# Nanobody designs against a Roseovarius polymer-forming cytoskeletal protein

The binder covered a surface of short strands and connecting loops near the N-terminus of the target, a polymer-forming cytoskeletal protein from Roseovarius. All structures and binding effects described here were computed, not measured.

Target sequence: MTDSVIEEDLIIEGNINASKGDLDIKGRVTGNVNAHAVKLHLKGSIDGELSAKIVTIEGKHKGSVQCDELTLTSTSDLNAKVAAQTMTTENGAKIAGTVKVTGKP

Starting nanobody (VHH), numbered sequentially: QVQLVESGGGLVQAGGSLRLSCVVSGSNFSYYDAGWYRQAPGKQRELVAAISTRGSTIYVDSVKGRFTISKDNAKKTVYLQMNSLKPEDTADYFCNLVNPAFPSGDVWGQGTQVTVSS

This is the structural model for those sequences.
């Protein structure tokens, strides 16, 4: 269950700590995001460090992402340093930067 | 030039309540998204709650159900009602305004200290 939604018309300038929660981001975030699961929706953006267990990116992310499971959908535009255990990319995903995928332990 | 003045902080026992106010001057208040952030000693400033120009809200999990953000456009004031306060809520609380049309010009206040004793 997603307990928190940053709606499309919201701009957040700062850090978000929702460490046990699921976070849907449809708006714009500048800062660091910490959550259990993050879904960055098509019109959403994050500029900063993203840390979560499960991350799905449909929108734009600049900075870094550290997670266990990363999914980049066909609409994603990721310009970041990536550290993940597993990574799934759909056809059409855009990736720039460095990628380190360690595999499942 | 937009200026923000926060007030309402203080010392309160756990379980108590405080209402923070952020009074805005020098601008058309209704065009701004508003937010409350907090910073504990040695930690980075983090979001507590935000409210958009259309009234949509977000609360971080640690305050959901206890804190309420609201705006009064006539008084040009953003409020944070804080109930069931915990020692973990101790921090400096900052108000932030962002004009969605010109987001690079966001504005911060000087903060108000909240201390929650056990």
């Amino acid at each position: 269950m997603t307990d928190s939604v940053i709606e499309e018309d919201l701009i957040i300038e700062g850090n978000i700590n929702a460490s046990k929660g699921d976070l849907d981001i449809k708006g714009r975030v500048t800062g660091n995001v910490n959550a259990h699961a993050v879904k960055l929706h098509l019109k959403g953006s994050i500029d900063g460090e993203l840390s979560a267990k499960i991350v799905t990116i449909e929108g734009k992310h600049k900075g870094s992402v550290q997670c266990d499971e990363l999914t980049l959908t066909s609409t994603s535009d990721l310009n970041a340093k990536v550290a993940a255990q597993t990574m799934t990319t759909e056809n059409g995903a855009k990736i720039a930067g460095t990628v380190k995928v360690t595999g499942k332990p | 030039q937009v200026q923000l003045v926060e007030s309402g902080g203080g010392l309160v026992q756990a379980g108590g309540s405080l209402r923070l106010s952020c009074v805005v001057s020098g601008s058309n208040f209704s065009y701004y998204d508003a937010g409350w952030y907090r910073q504990a000693p040695g930690k980075q400033r983090e979001l507590v709650a935000a409210i958009s120009t259309r009234g949509s809200t977000i609360y971080v999990d640690s305050v959901k159900g206890r804190f309420t953000i609201s705006k009064d456009n006539a008084k040009k004031t953003v409020y944070l009602q804080m109930n069931s306060l915990k020692p973990e809520d101790t921090a400096d609380y900052f108000c932030n305004l962002v004009n969605p049309a010109f987001p690079s010009g966001d504005v911060w206040g000087q903060g108000t200290q909240v201390t929650v004793s056990s």

Each design was compared with its parent, the best design up to that point. The starting nanobody, which had no reliable docked pose, was the first parent.

Design 1. The edits S52G in CDR2 and V98I in CDR3 tended to worsen predicted binding. The first removed a hydroxyl and loosened the backbone, while the second enlarged a hydrophobic side chain. Neither parent nor variant docked convincingly, so contacts could not explain the loss.

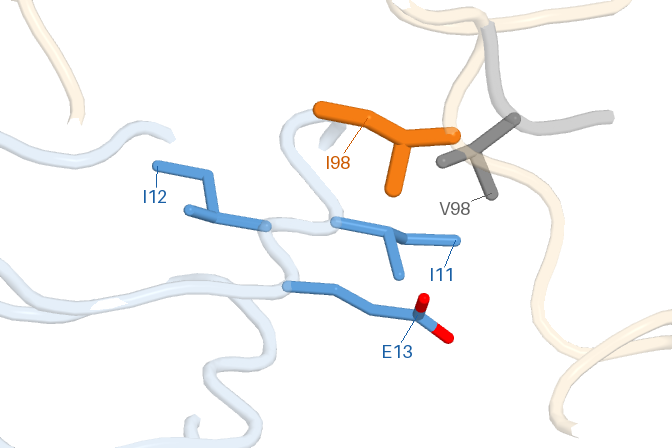
V98I beside target Ile11, Ile12 and Glu13, with the old side chain in gray, the new one in orange and target residues in blue. Dashes in these pictures mark polar contacts in a single prediction; only those that persist from model to model count as bonds in the text.

Design 2. Next to the parent, the variant with S52K and P103Q was predicted to bind worse. It put a long, positive side chain in CDR2 and replaced a rigid CDR3 proline with flexible glutamine. No dependable pose emerged to show which mattered.

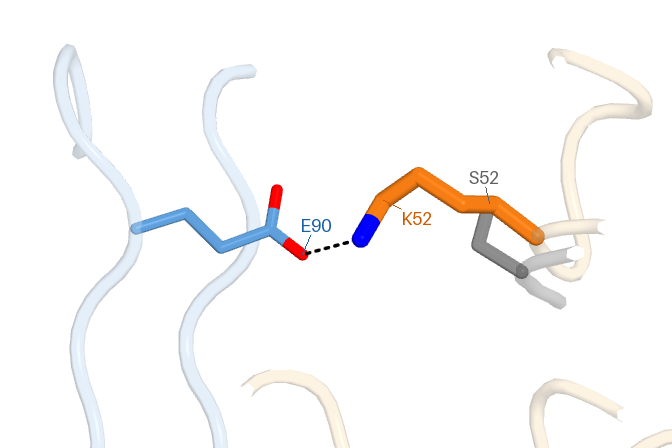
S52K near target Glu90, with the old binder laid onto the new pose.

Design 3. For I58L with P103A, the predicted outcome was a loss of affinity. Leucine kept CDR2 position 58 hydrophobic but moved its branch point, and alanine removed the proline ring in CDR3. The binding mode remained unresolved, as did the cause.

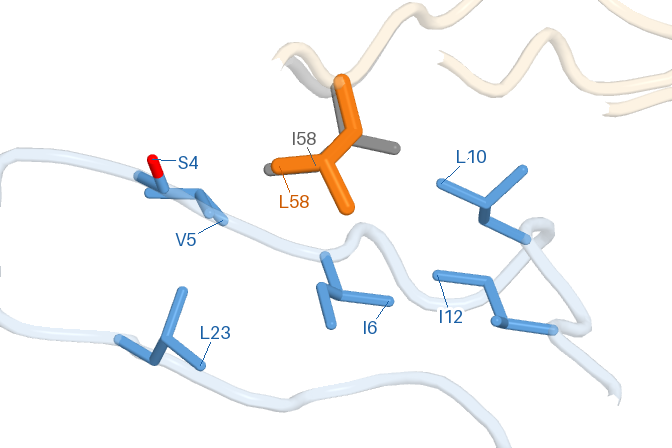
I58L among target Ser4, Val5, Ile6, Leu10, Ile12 and Leu23.

Design 4. What S52R and P100L produced was weaker modelled binding. A bulky cation replaced the CDR2 serine, and CDR3 lost a different proline. Again there were no trustworthy contacts to interpret, and the starting sequence remained the parent.

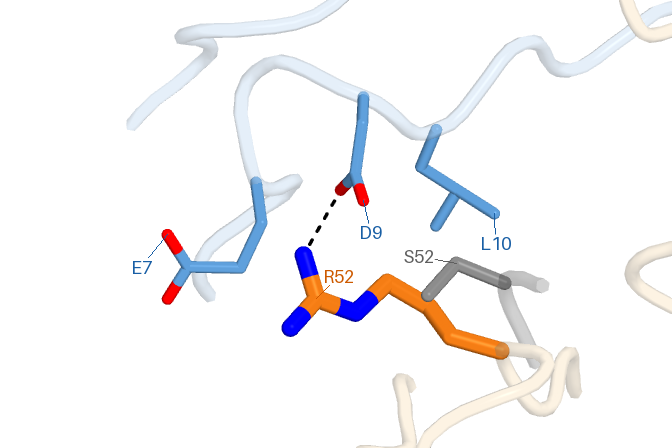
S52R beside target Glu7, Asp9 and Leu10.

Design 5. With S56D and I58F, both in CDR2, predicted affinity rose. A credible pose appeared, in which binder Phe58 lay against target Ser4, Ile6, Ile16 and Leu23, a largely hydrophobic patch suited to an aromatic ring. Binder Asp56 met target Glu7 and Asp9, although its charge sat awkwardly close to that of Asp9. The ring seemed the likelier source of the gain, but the edits were not separated. Both were carried forward.

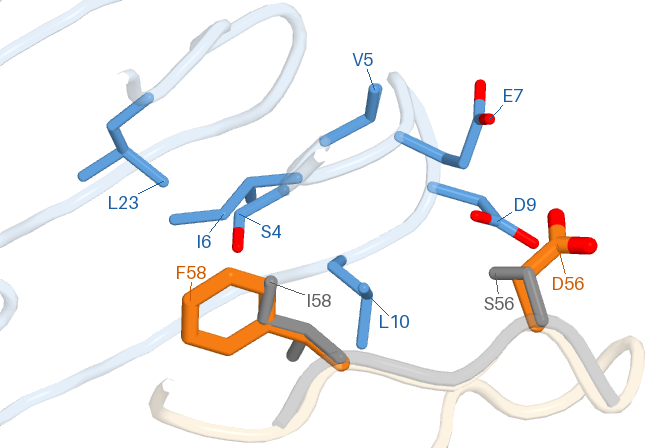
I58F and S56D with target Ser4, Ile6, Glu7, Asp9 and Leu23.

Design 6. The computed affinity of the variant with A50I and S52Y came out far behind the parent's. In the parent's CDR2, Ala50 rested on target Ile12, while Ser52 hydrogen-bonded to target Asp9 and touched Leu10. The variant lost its defined pose, perhaps because these close-fitting sites lacked room for larger side chains.

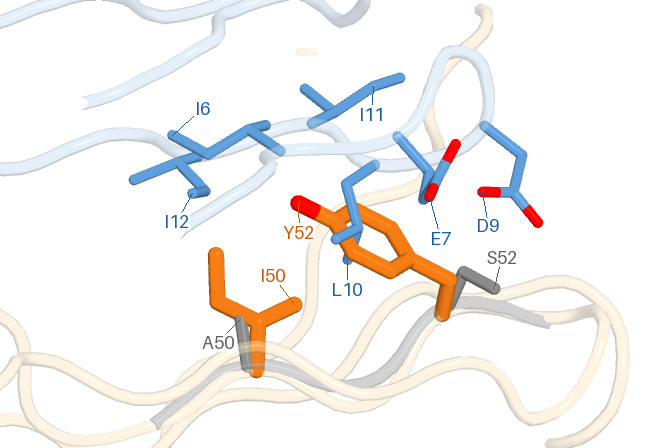
S52Y and A50I near target Asp9, Leu10 and Ile12, with the variant laid onto the parent's pose.

Design 7. The CDR2 edits R54H and D56T improved predicted binding. Binder His54 only grazed target Asp9, as the arginine had. Thr56 kept the contacts with target Glu7 and Asp9, reached Leu10, and replaced the charge clash with a hydrogen bond to Asp9, plausibly a better match for this acidic loop. Elsewhere, binder Glu46 gained a hydrogen bond to target Asn17 and binder Asn96 gained one to the backbone of target Glu13, while binder Phe58 left target Ile16. This design became the parent.

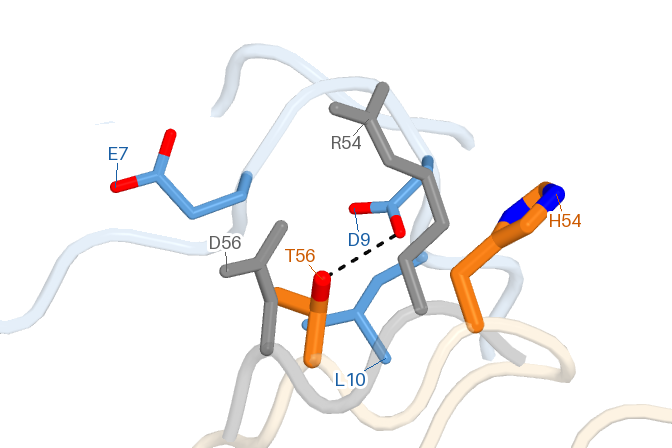
D56T and R54H beside target Glu7, Asp9 and Leu10.

Design 8. Compared with the parent, the variant with H54F and P100Y was expected to bind far worse. Binder His54 had made only glancing contact with target Asp9, whereas Pro100 in CDR3 had sat against target Ile11. No reliable pose survived. Losing the proline's compact fit or its hold on the loop could have been responsible, though Phe54 could not be excluded.

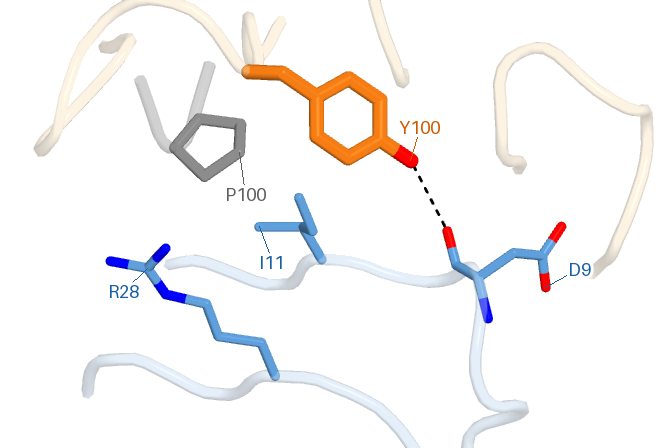
P100Y with target Asp9, Ile11 and Arg28.

Design 9. For H54R, Y59I, V98I and D106P together, the prediction was a gain of affinity. In CDR3, Ile98 added target Ile12 to the valine's contacts with Ile11 and Glu13. Binder Asp106 had placed a negative charge near target Glu13, and Pro106 packed against that residue instead. In CDR2, the restored Arg54 still just brushed target Asp9, and Ile59 lightly touched target Ser4 where tyrosine had made no stable contact. Fuller packing and less repulsion probably helped, but no edit was isolated, and V98I had also been part of the loss in design 1. All four were carried forward.

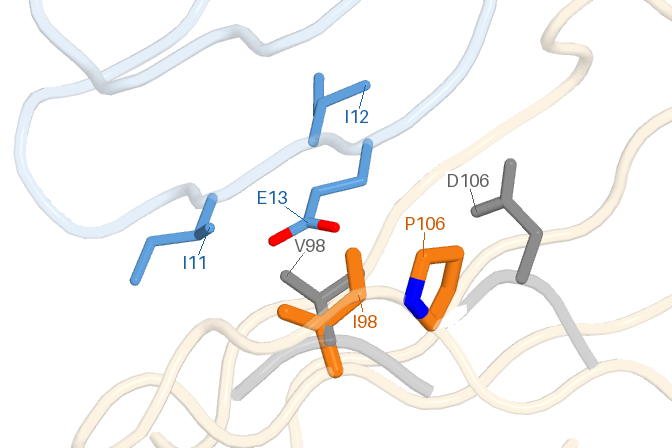
V98I and D106P against target Ile11, Ile12 and Glu13.

Design 10. S52V with G105R produced much weaker modelled binding. Valine lacked the hydroxyl through which binder Ser52 had bonded to target Asp9, and arginine added bulk in CDR3 where Gly105 had skimmed target Glu13. Either might have disturbed the pose, which could no longer be assigned with confidence.

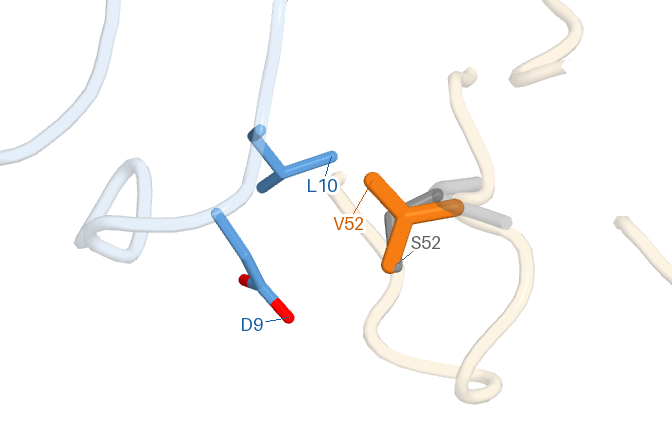
S52V beside target Asp9 and Leu10.

Design 11. With D33T and A34M in CDR1, predicted affinity stayed about level. Binder Asp33 had hydrogen-bonded to the backbone of target Ile11, and Thr33 packed against that residue instead, possibly an even trade. Position 34 made no lasting target contact in either form, and binder Thr56 lost touch with target Leu10. The parent was retained.

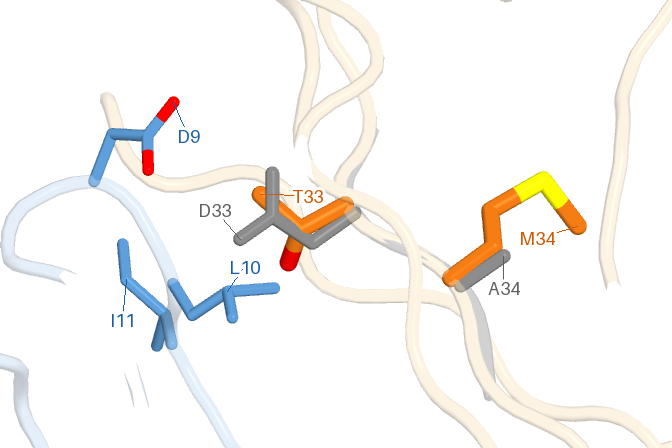
D33T and A34M near target Asp9, Leu10 and Ile11.

Design 12. The computed affinity of the variant with N28D and A34M came out roughly even with the parent's. Neither CDR1 position engaged the target steadily before or after, which probably explained why the added charge and bulk mattered little. Neither edit was kept.

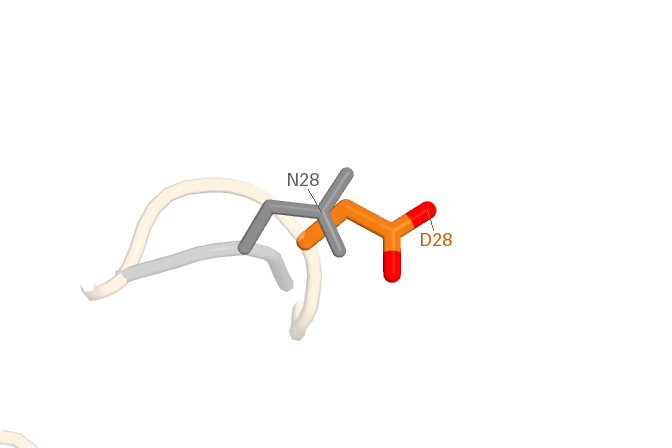
N28D, with no target residue close enough to be drawn.

Design 13. The edits S52R, T56V, F58W and P103V greatly worsened predicted binding. They removed the hydroxyls of binder Ser52 and Thr56, both partners of target Asp9. They also enlarged the ring at position 58, which had covered target Ser4, Val5, Ile6 and Leu23, and replaced a proline that scarcely reached target Arg28. The pose became uncertain. The missing hydroxyls offered one explanation, and crowding by tryptophan another.

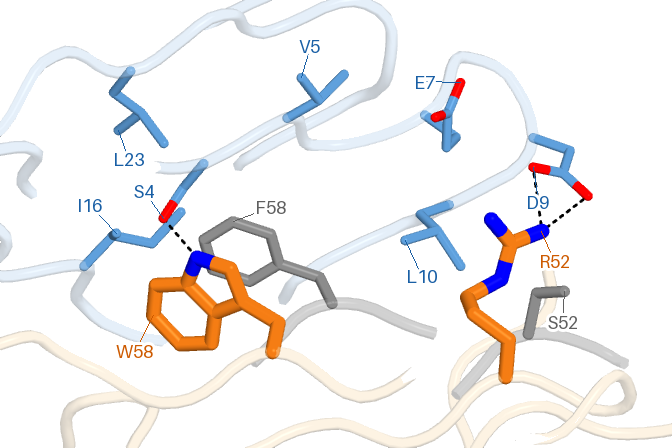
F58W and S52R with target Ser4, Val5, Glu7, Asp9, Leu10 and Leu23.

Design 14. Next to the parent, the variant with F58M and P103Y was predicted to bind worse. Of the patch that binder Phe58 had covered, Met58 retained only target Ile6, and binder Asp61 lost its hydrogen bond to target Ser4. Tyr103 remained as marginal to target Arg28 as the proline had been. This suggested that a slender chain was a poor substitute for the broad ring.

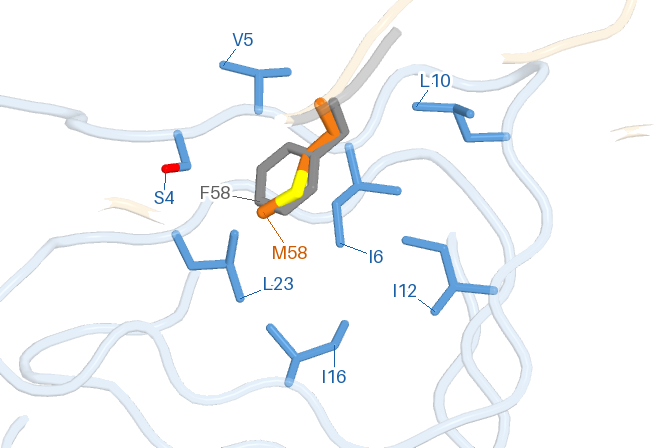
F58M among target Ser4, Val5, Ile6 and Leu23.

Design 15. For the CDR2 edits A50P, I51L, S52R and I59L, the predicted outcome was a large loss of affinity. Binder Arg52 formed a salt bridge with target Asp9 and touched Glu7 and Leu10, but the pose shifted. Position 50 left target Ile12, and positions 51 and 59 lost their faint contacts with target Leu10 and Ser4. Binder Asp33 gave up its bond to the backbone of target Ile11 and approached the like-charged Asp9. In the framework, Glu46 moved from target Asn17 to Asn15, and Arg45 rearranged its bonding to Asn15. The salt bridge apparently could not offset the displacement.

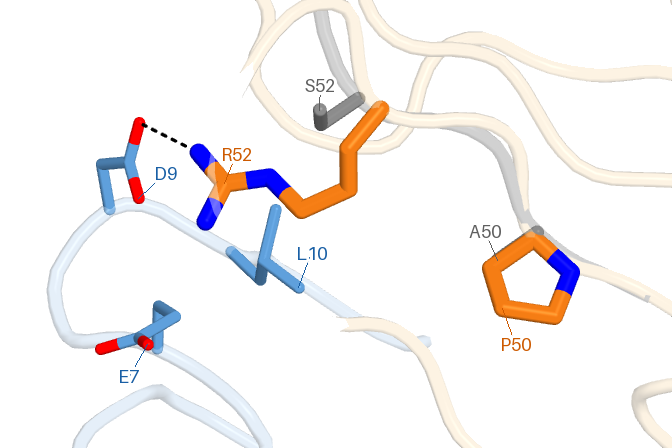
S52R and A50P near target Glu7, Asp9 and Leu10, with the old binder laid onto the new pose.

Design 16. What D33E and I98M produced was weaker modelled binding. Binder Glu33 preserved the hydrogen bond to the backbone of target Ile11 and added packing there. Met98 kept contact with target Glu13 but lost Ile11 and Ile12. That lost hydrophobic packing seemed the likelier cause, although the edits were tested only together.

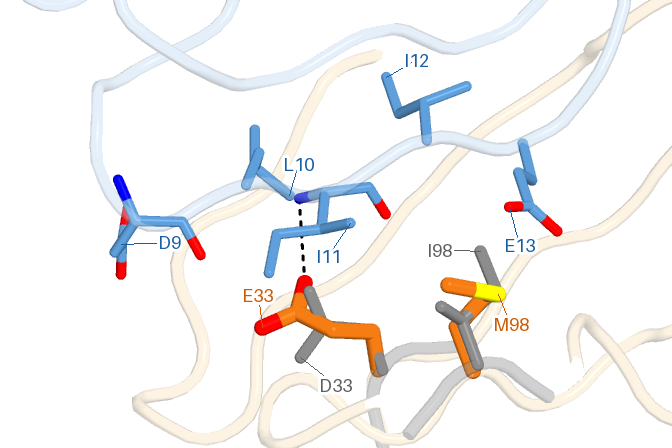
I98M and D33E with target Ile11, Ile12 and Glu13.

Design 9 was the best overall, differing from the start by S56T, I58F, Y59I, V98I and D106P. It was predicted to bind far better than the starting nanobody, with moderate confidence in the modelled interface.

Final sequence: QVQLVESGGGLVQAGGSLRLSCVVSGSNFSYYDAGWYRQAPGKQRELVAAISTRGTTFIVDSVKGRFTISKDNAKKTVYLQMNSLKPEDTADYFCNLINPAFPSGPVWGQGTQVTVSS

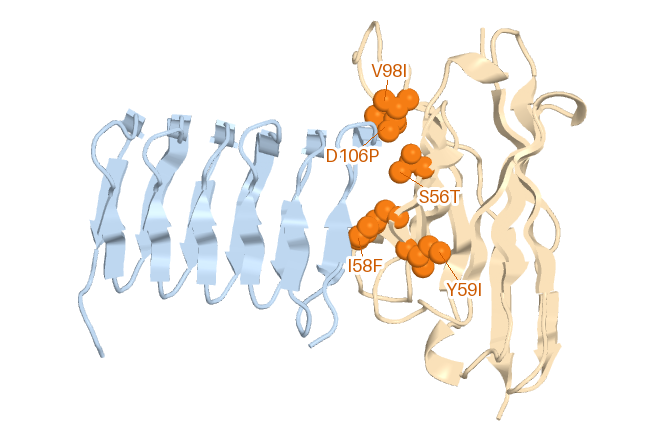
The final complex, with the target in pale blue, the binder in pale orange and side chains that differ from the start as orange spheres.

The predictions favored hydrophobic cover for the target's strands: Phe58 over target Val5, Ile6 and Leu23, small Ala50 on Ile12, and Ile98 and Pro100 on Ile11. At the target's acidic residues they favored compact, uncharged side chains, with the hydroxyls of Ser52 and Thr56 bonding to Asp9 and Pro106 resting on Glu13. Binder Asp33 and Asn96 bonded to the target's backbone, though threonine was tolerated at 33. The unedited framework also carried the interface, with Tyr37, Arg45, Glu46 and Leu47 along target Ile12 to Asn17, and Asp61 at target Ser4.

The predictions argued against acidic side chains at binder positions 56 and 106, methionine at 58 or 98, and bulk at 50 or 100. Every design that replaced Ser52 fared worse, even when arginine formed a salt bridge there. Because edits always came in groups, these preferences remained inferences.